# Side-chain swaps in a minibinder against a katanin p80 WD40 protein

The target was a katanin p80 WD40 repeat-containing subunit B1-1-like protein from rosids, and the sequence used may represent just one domain.

Target sequence: MAKRGYKLRDVNCLNIGKKGCRLFVTGGDDHKVNVWEIGKPTSLKSLCGHTSPVESVAFDSAEVLVLAGASSGVIKQWDLQEAKMVRTLSGHRSNCTAVEFHPFGEFFASGSMDTNLKIWDIRKKGCIHTYKGHTQGISTIKFTPDGRWVVSGGFDNVVKVIIDHELYQL

The binder was a helical minibinder of 74 residues.

Starting design: SEEEKRELAAKLRRLFGKVLEAAQENGNEELFGDAEEFLREMLKKEIEDPQDLKDAYEIDDEVKNEALSAYRAS

A model of the two together, with the target as the first chain:
């Protein structure tokens, strides 16, 4: 019988909740999003519904919502209290490698191997805006702490700073 | 195998990199111990062979200490 060896292959991404730094969210090749509490031997919640490996995860600042981006490019939004999928968001054509909530919680950004950075409203279906500045896939996204700028880095080794006037108007 | 060990180390470095980022943002060194406890429990669930598990714990500890040293140097 085959042994699994030294693999942690079911975990591709991890993030730590910023509210109390006691919760972790993980996503992996098993297509599951798991929420863990430090000091507990089993996951608190297992969020099922993705049909491809999960490549990116994020908590909102209040630790109420989770985003998960999959290798198919599909993004799912989950309500942690009810352990239910709230939305499925399509638009990326390839691996969704990065998801990140806006610091004030009204928007989130996603980056993909399709070279697009997309901005989504938390409460609405559909993408608000698509930024096409990268020539290769996006690997990382962060909002500035004041929420006025989104910064992305790509596999083209270029860091882009994107001014989003829609974020200013909020 | 040595390839499998390198793959585990790379994944653990990615995960402890997130811990380092969070520890720097919050000024909270305890996150390293908390994260190590979490990762050890995951390894225990995934690895059946006692010797492989012991080797994995050694790699986990090495990666954690690398990240912790970077935090203290910052």
């Amino acid at each position: 019988m085959a042994k699994r060896g030294y693999k942690l292959r079911d975990v591709n991404c991890l993030n730590i909740g910023k509210k109390g730094c006691r919760l972790f969210v993980t996503g992996g090749d098993d297509h599951k999003v798991n929420v863990w509490e430090i000091g507990k031997p089993t996951s608190l919640k297992s969020l099922c519904g993705h049909t491809s490996p999960v490549e990116s995860v994020a908590f909102d600042s209040a630790e109420v919502l989770v985003l998960a981006g999959a290798s198919s490019g599909v993004i799912k939004q989950w309500d942690l209290q009810e352990a239910k999928m709230v939305r499925t968001l399509s638009g990326h054509r390839s691996n969704c490698t990065a998801v990140e909530f806006h610091p004030f919680g009204e928007f989130f950004a996603s980056g993909s191997m399709d070279t697009n950075l997309k901005i989504w409203d938390i409460r609405k279906k559909g993408c608000i805006h698509t930024y096409k500045g990268h020539t290769q896939g996006i690997s990382t996204i962060k909002f500035t702490p004041d929420g006025r700028w989104v910064v992305s880095g790509g596999f083209d080794n270029v860091v882009k700073v994107i001014i989003d006037h829609e974020l200013y108007q909020l | 195998s040595e390839e499998e060990k390198r793959e585990l180390a790379a994944k653990l470095r990615r995960l402890f990199g997130k811990v380092l980022e969070a520890a720097q943002e919050n000024g909270n060194e305890e996150l390293f111990g908390d994260a190590e406890e979490f990762l050890r429990e995951m390894l225990k669930k995934e690895i059946e062979d006692p010797q492989d598990l012991k080797d994995a714990y050694e790699i986990d500890d090495e990666v954690k200490n690398e990240a912790l040293s970077a935090y203290r140097a910052s």

The site on the target combined an N-terminal loop, carrying Tyr6, Leu8 and Val11, with a largely hydrophobic strand surface that included Leu14, Ile16, Phe24, Thr26 and Trp36. The binder's first two helices lay against this site, and its third reached the target's Tyr6.

All structures and outcomes here came from computation, with no lab measurement behind them. Every swap was made in the binder, and each variant was built from and compared with the running best, initially the starting design.

## Leu39→Ile

Leu39→Ile, in helix 2, was predicted to boost binding greatly, and the variant became the running best. Either side chain only grazed the target's Leu8, so direct contact did not explain the gain.

The changes lay elsewhere. The binder's Lys11 gained a hydrogen bond to target Asn12 and its Leu15 reached target Cys13, while its Arg14 and Ala35 lost their contacts with target Asn12 and Phe24. Isoleucine branches closer to the backbone than leucine, which may have adjusted how the helices sat together.

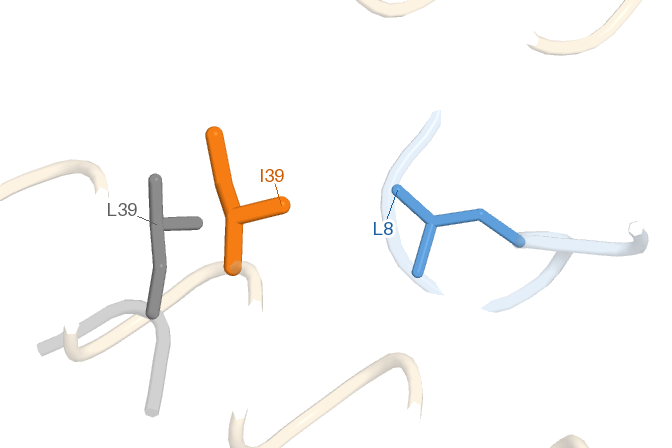
Leu39→Ile beside target Leu8, with the old side chain in gray, the new one in orange and target residues in blue. These views use one predicted model apiece and draw its polar contacts as dashes; the discussion ignores those that don't recur across predictions.

## Leu15→His and Lys18→His

With Leu15→His and Lys18→His, both in helix 1, predicted binding was far weaker, and the pair was dropped. Binder Leu15 had nestled against target Val11, Cys13 and Leu14, and binder Lys18 had also leaned on Leu14. The variant could not be placed reliably on the target. A polar ring plausibly suited this greasy patch poorly, though neither histidine was tested alone.

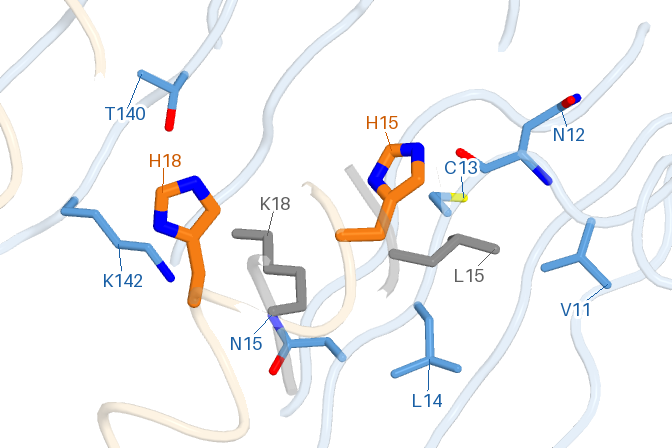
Leu15→His and Lys18→His near target Val11, Cys13 and Leu14.

## Met42→Gln

Met42→Gln, in helix 2, left predicted binding about the same and was not kept. Glutamine rested against target Val11 as methionine had. The two are similar in length, and this contact apparently tolerated a polar tip.

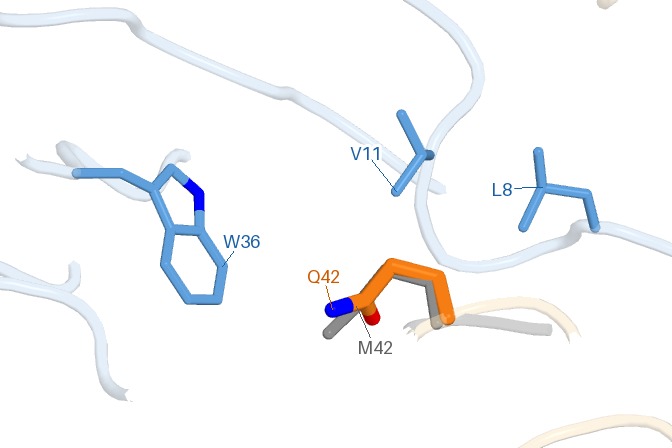
Met42→Gln with target Leu8, Val11 and Trp36.

## Leu15→Met and Leu43→Ala

The variant carrying Leu15→Met in helix 1 and Leu43→Ala in helix 2 came out far behind in the prediction and was discarded. The leucines had covered target Val11, Cys13 and Leu14 from position 15, and target Leu8 from position 43. No dependable binding arrangement emerged without them. Methionine is hydrophobic but more flexible, and alanine is much shorter, so either could have loosened the fit.

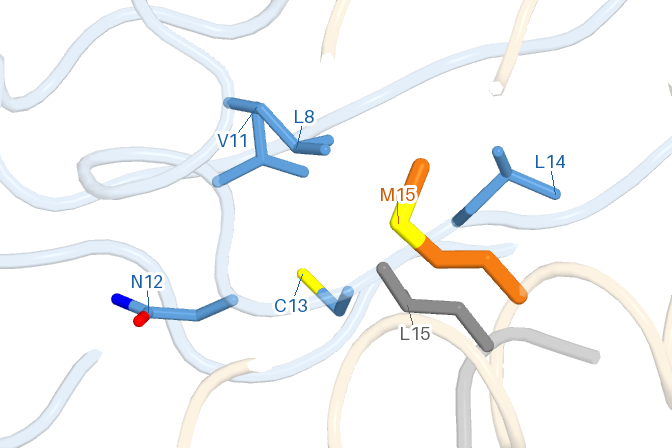
Leu15→Met among target Leu8, Val11, Cys13 and Leu14.

## Leu15→Phe, Val19→Tyr, Phe38→Val and Ile47→Leu

Together, Leu15→Phe, Val19→Tyr, Phe38→Val and Ile47→Leu made the binder much less likely to bind, by the model, and none was retained. In helix 1, Leu15 had filled its hydrophobic patch and Val19 had brushed target Leu14 and Ile16. Phe38 in helix 2 had spanned target Val11, Phe24, Thr26 and Trp36, while Ile47, in a loop, had skimmed target Tyr6 and Lys7.

The variant's placement was uncertain. Adding bulk to one helix while removing it from the other may have spoiled the match in shape.

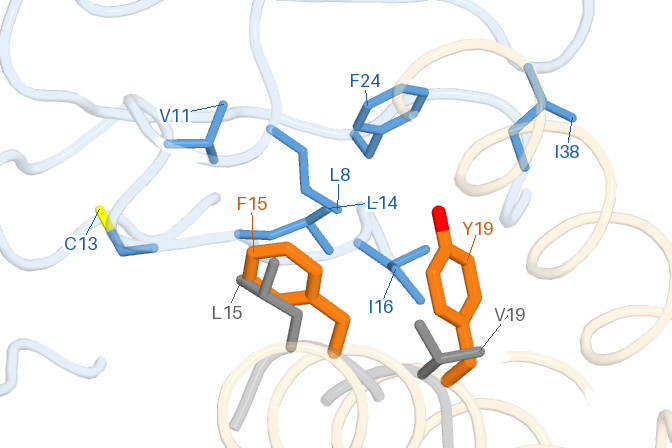
Leu15→Phe and Val19→Tyr near target Val11, Leu14, Ile16 and Phe24.

## Ala56→Asp

Ala56→Asp, in helix 3, was predicted to diminish binding sharply and was set aside. The alanine had made no consistent contact with the target, yet the variant had no well-defined bound position. Lost contacts therefore offered no explanation. Aspartate is charged and a poor helix former, so it may have disturbed the binder's own packing.

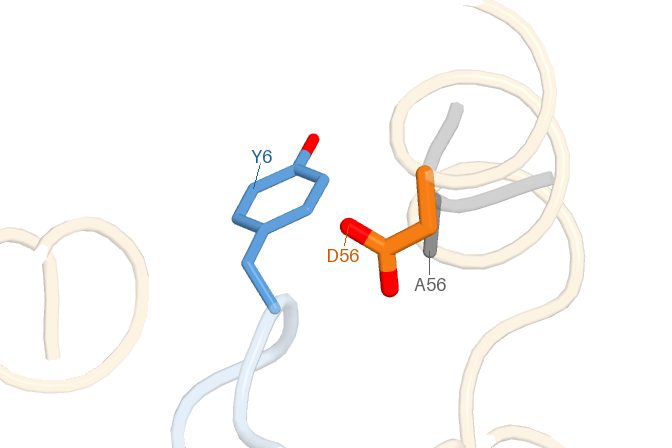
Ala56→Asp near target Tyr6, with the variant laid onto the earlier design's pose.

## Asp34→His and Asp55→Glu

Predicted binding was stronger with Asp34→His in helix 2 and Asp55→Glu in helix 3, and this variant became the running best. Position 34 lay against target Ile38 before and after, and position 55 kept both its packing and its hydrogen bond with target Tyr6.

The unchanged contacts left the cause open. A mostly neutral ring might suit isoleucine better than a carboxylate does, and glutamate favors helices more than aspartate does.

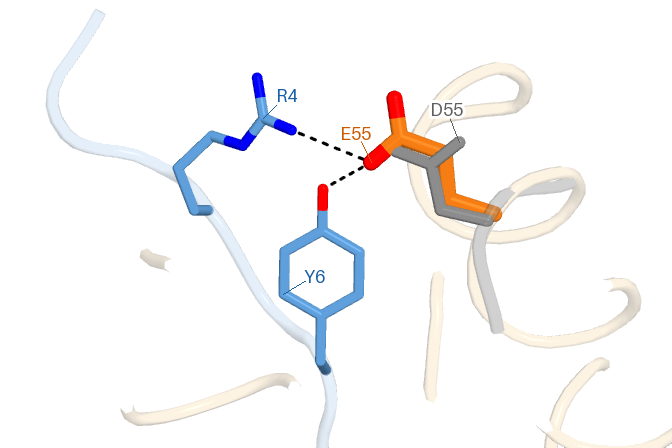
Asp55→Glu beside target Arg4 and Tyr6.

## Glu21→Lys, Glu25→Tyr, Ile39→Leu and Leu43→Tyr

The combination of Glu21→Lys, Glu25→Tyr, Ile39→Leu and Leu43→Tyr fell far behind in the prediction and was not carried forward. In helix 1, Glu21 and Glu25 had formed salt bridges with target Lys142 and Lys18, respectively. In helix 2, Leu43 had pressed against target Leu8, with Ile39 at the fringe of the same residue.

The model found no convincing placement. Removing both acids, enlarging position 43 and undoing the earlier gain at position 39 could each have contributed.

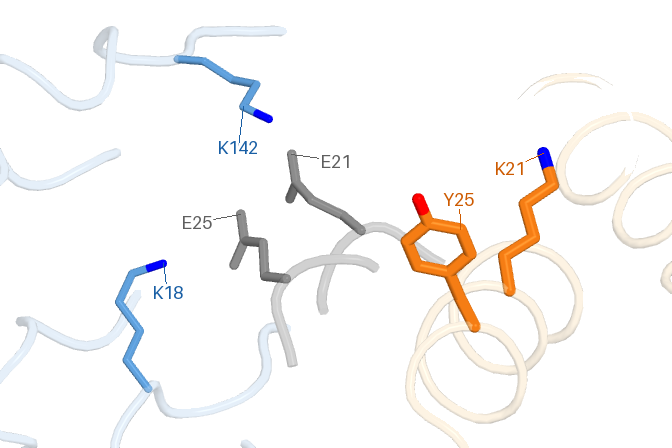
Glu25→Tyr and Glu21→Lys near target Lys18 and Lys142, with the variant laid onto the earlier design's pose.

## Lys5→Leu, Asn28→Arg, His34→Leu and Glu55→Tyr

Lys5→Leu, Asn28→Arg, His34→Leu and Glu55→Tyr gave much weaker predicted binding, so the running best stood. Leu5 in helix 1 and Leu34 in helix 2 preserved the packing on target Tyr6 and Ile38. Loop residue 28, formerly just touching target Cys21, now hydrogen-bonded to the backbone of target Gly20.

In helix 3, Tyr55 still lay against target Tyr6 but lacked glutamate's hydrogen bond, and the binder's Leu8 lost contact with that ring. A poorer grip on Tyr6 was one plausible cause.

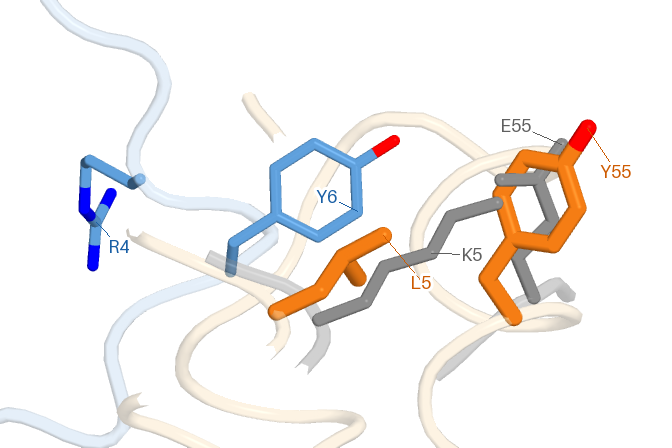
Glu55→Tyr and Lys5→Leu around target Arg4 and Tyr6.

## Glu4→Ala and Phe38→Val

Glu4→Ala in helix 1 with Phe38→Val in helix 2 was predicted to diminish binding greatly, and both were dropped. Alanine still touched target Tyr6, as glutamate had. Valine kept target Phe24 and Trp36 but no longer reached Val11 or Thr26. That shrunken footprint suggested a need for a large side chain at position 38, although this swap was never tested alone.

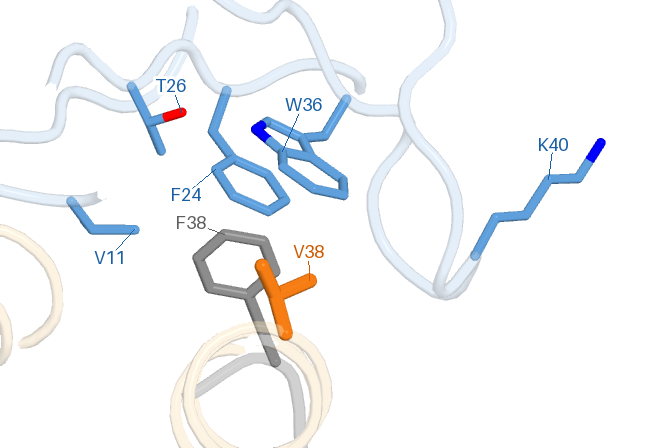
Phe38→Val facing target Val11, Phe24, Thr26 and Trp36.

## Met42→Gln

On the updated running best, Met42→Gln again came out about level in the prediction and was not adopted. This time the helix 2 methionine had touched target Trp36 as well as Val11, whereas glutamine touched only Val11. The tryptophan contact seemed to add little from this position.

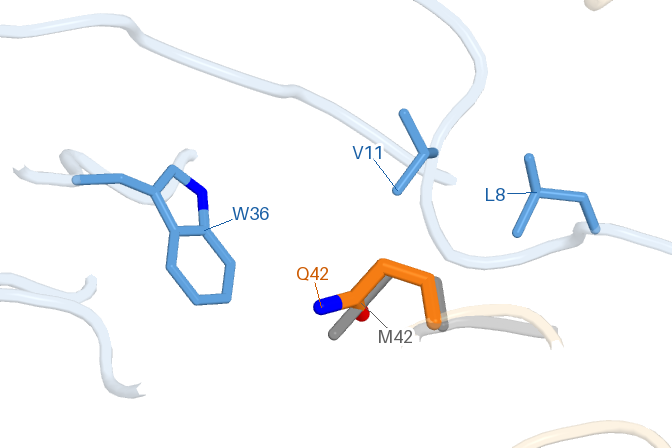
Met42→Gln alongside target Leu8, Val11 and Trp36.

## Asp49→Asn, Lys54→Glu, Glu55→Asp and Asp60→Ala

With Asp49→Asn, Lys54→Glu, Glu55→Asp and Asp60→Ala, the binder was about as likely to bind, by the model, and the running best stayed. Loop position 49 and helix 3 positions 54 and 60 had no lasting target contact in either form. Asp55 kept the hydrogen bond and packing with target Tyr6, so either acid appeared to serve. This hinted that His34 had mattered more in the earlier paired gain, though the accompanying swaps blurred the comparison.

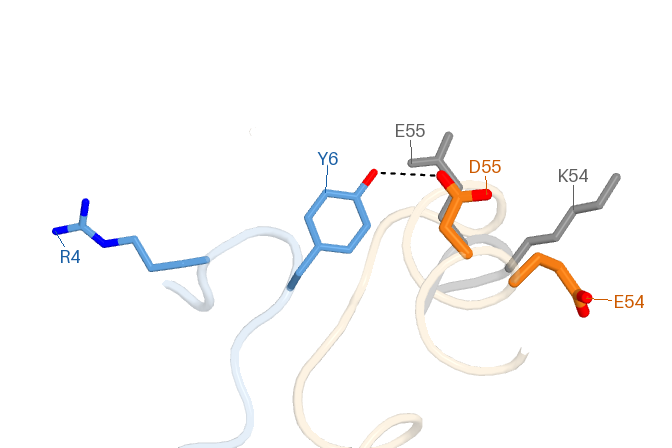
Glu55→Asp and Lys54→Glu near target Arg4 and Tyr6.

## Glu7→Asp and Lys18→Leu

Glu7→Asp and Lys18→Leu, both in helix 1, weakened predicted binding and were not kept. The shorter acid lost a glancing contact with target Lys7, while leucine lay against target Leu14 just as lysine had. The binder's Arg14 even gained hydrogen bonds to the backbone of target Asn12 and Glu55. These contacts did not account for the decline, though aspartate may have destabilized the helix.

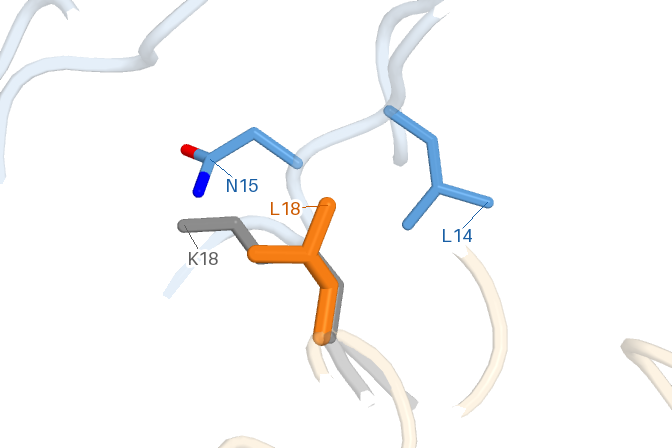
Lys18→Leu beside target Leu14 and Asn15.

## Ser1→Gly, Glu2→Gly, Met42→Gln and Asp52→Val

The variant with Ser1→Gly, Glu2→Gly, Met42→Gln and Asp52→Val came out ahead in the prediction and became the running best. At the binder's N-terminus, position 1 still grazed target Tyr6 and position 2 stayed clear of the target. Gln42 again kept target Val11 and gave up Trp36.

In helix 3, Asp52 had formed a salt bridge with target Arg4 and hydrogen bonds with target Tyr6 and the Gly5 backbone. Valine kept only the packing on Tyr6, while binder Glu46 and Glu48 gained contacts with target Asp10 and Lys3. The target's loop may have settled differently, offsetting the lost polar bonds. Since Gln42 alone had been neutral, the benefit probably involved the other swaps.

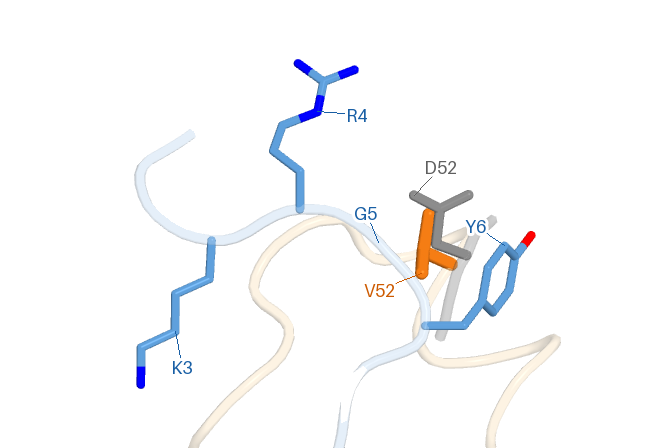
Asp52→Val with target Lys3, Arg4, Gly5 and Tyr6.

## Glu21→Arg and Asn26→Pro

Predicted binding was far weaker with Glu21→Arg and Asn26→Pro, both in helix 1, and the pair was discarded. Glu21 had lightly touched target Lys142, and Asn26 had rested on target Cys21. Neither replacement held a target contact. Binder Glu48 also lost target Lys3, although binder Lys11 and Leu31 gained packing on target Asn12 and Ile16. Arginine may have been repelled by Lys142, and proline, lacking a backbone amide hydrogen, may have distorted the helix end.

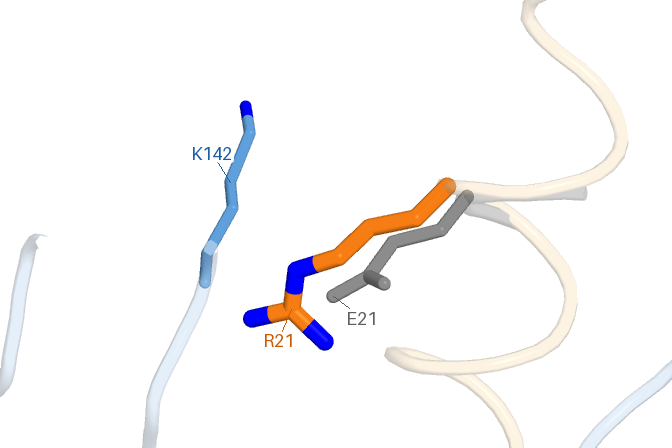
Glu21→Arg near target Lys142.

## The overall best and what the target wants

The overall best carried Ser1→Gly, Glu2→Gly, Asp34→His, Leu39→Ile, Met42→Gln, Asp52→Val and Asp55→Glu. Its interface was confidently modelled, and its predicted binding was far stronger than the starting design's.

Final design: GGEEKRELAAKLRRLFGKVLEAAQENGNEELFGHAEEFIREQLKKEIEDPQVLKEAYEIDDEVKNEALSAYRAS

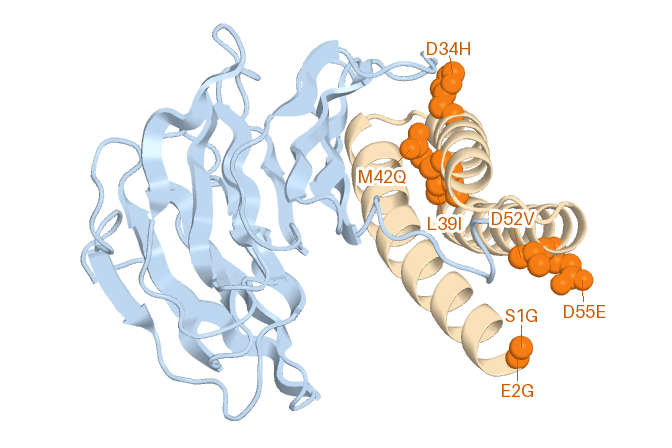
The whole final complex, with the target in pale blue, the binder in pale orange and side chains that differ from the start as orange spheres.

The predictions favored a hydrophobic center on the binder: Leu15 against target Val11, Cys13 and Leu14, a large aromatic Phe38 across target Val11, Phe24, Thr26 and Trp36, and Leu43 on target Leu8. The evidence for these came from combined swaps, whereas isoleucine at position 39 was favored on its own.

Around that center, the best design used Lys11 to hydrogen-bond to target Asn12 and the neighboring backbone, and His34 to cover target Ile38. Binder positions 4, 5, 8, 52 and 55 surrounded target Tyr6, with either acid at 55 supplying a hydrogen bond. Position 42 accepted methionine or glutamine.

The predictions argued against aspartate at binder position 56. Less certainly, they also disfavored replacing Leu15 or Leu43, shrinking Phe38, placing a positive charge at 21 near target Lys142, and introducing proline at 26 or tyrosine at 55.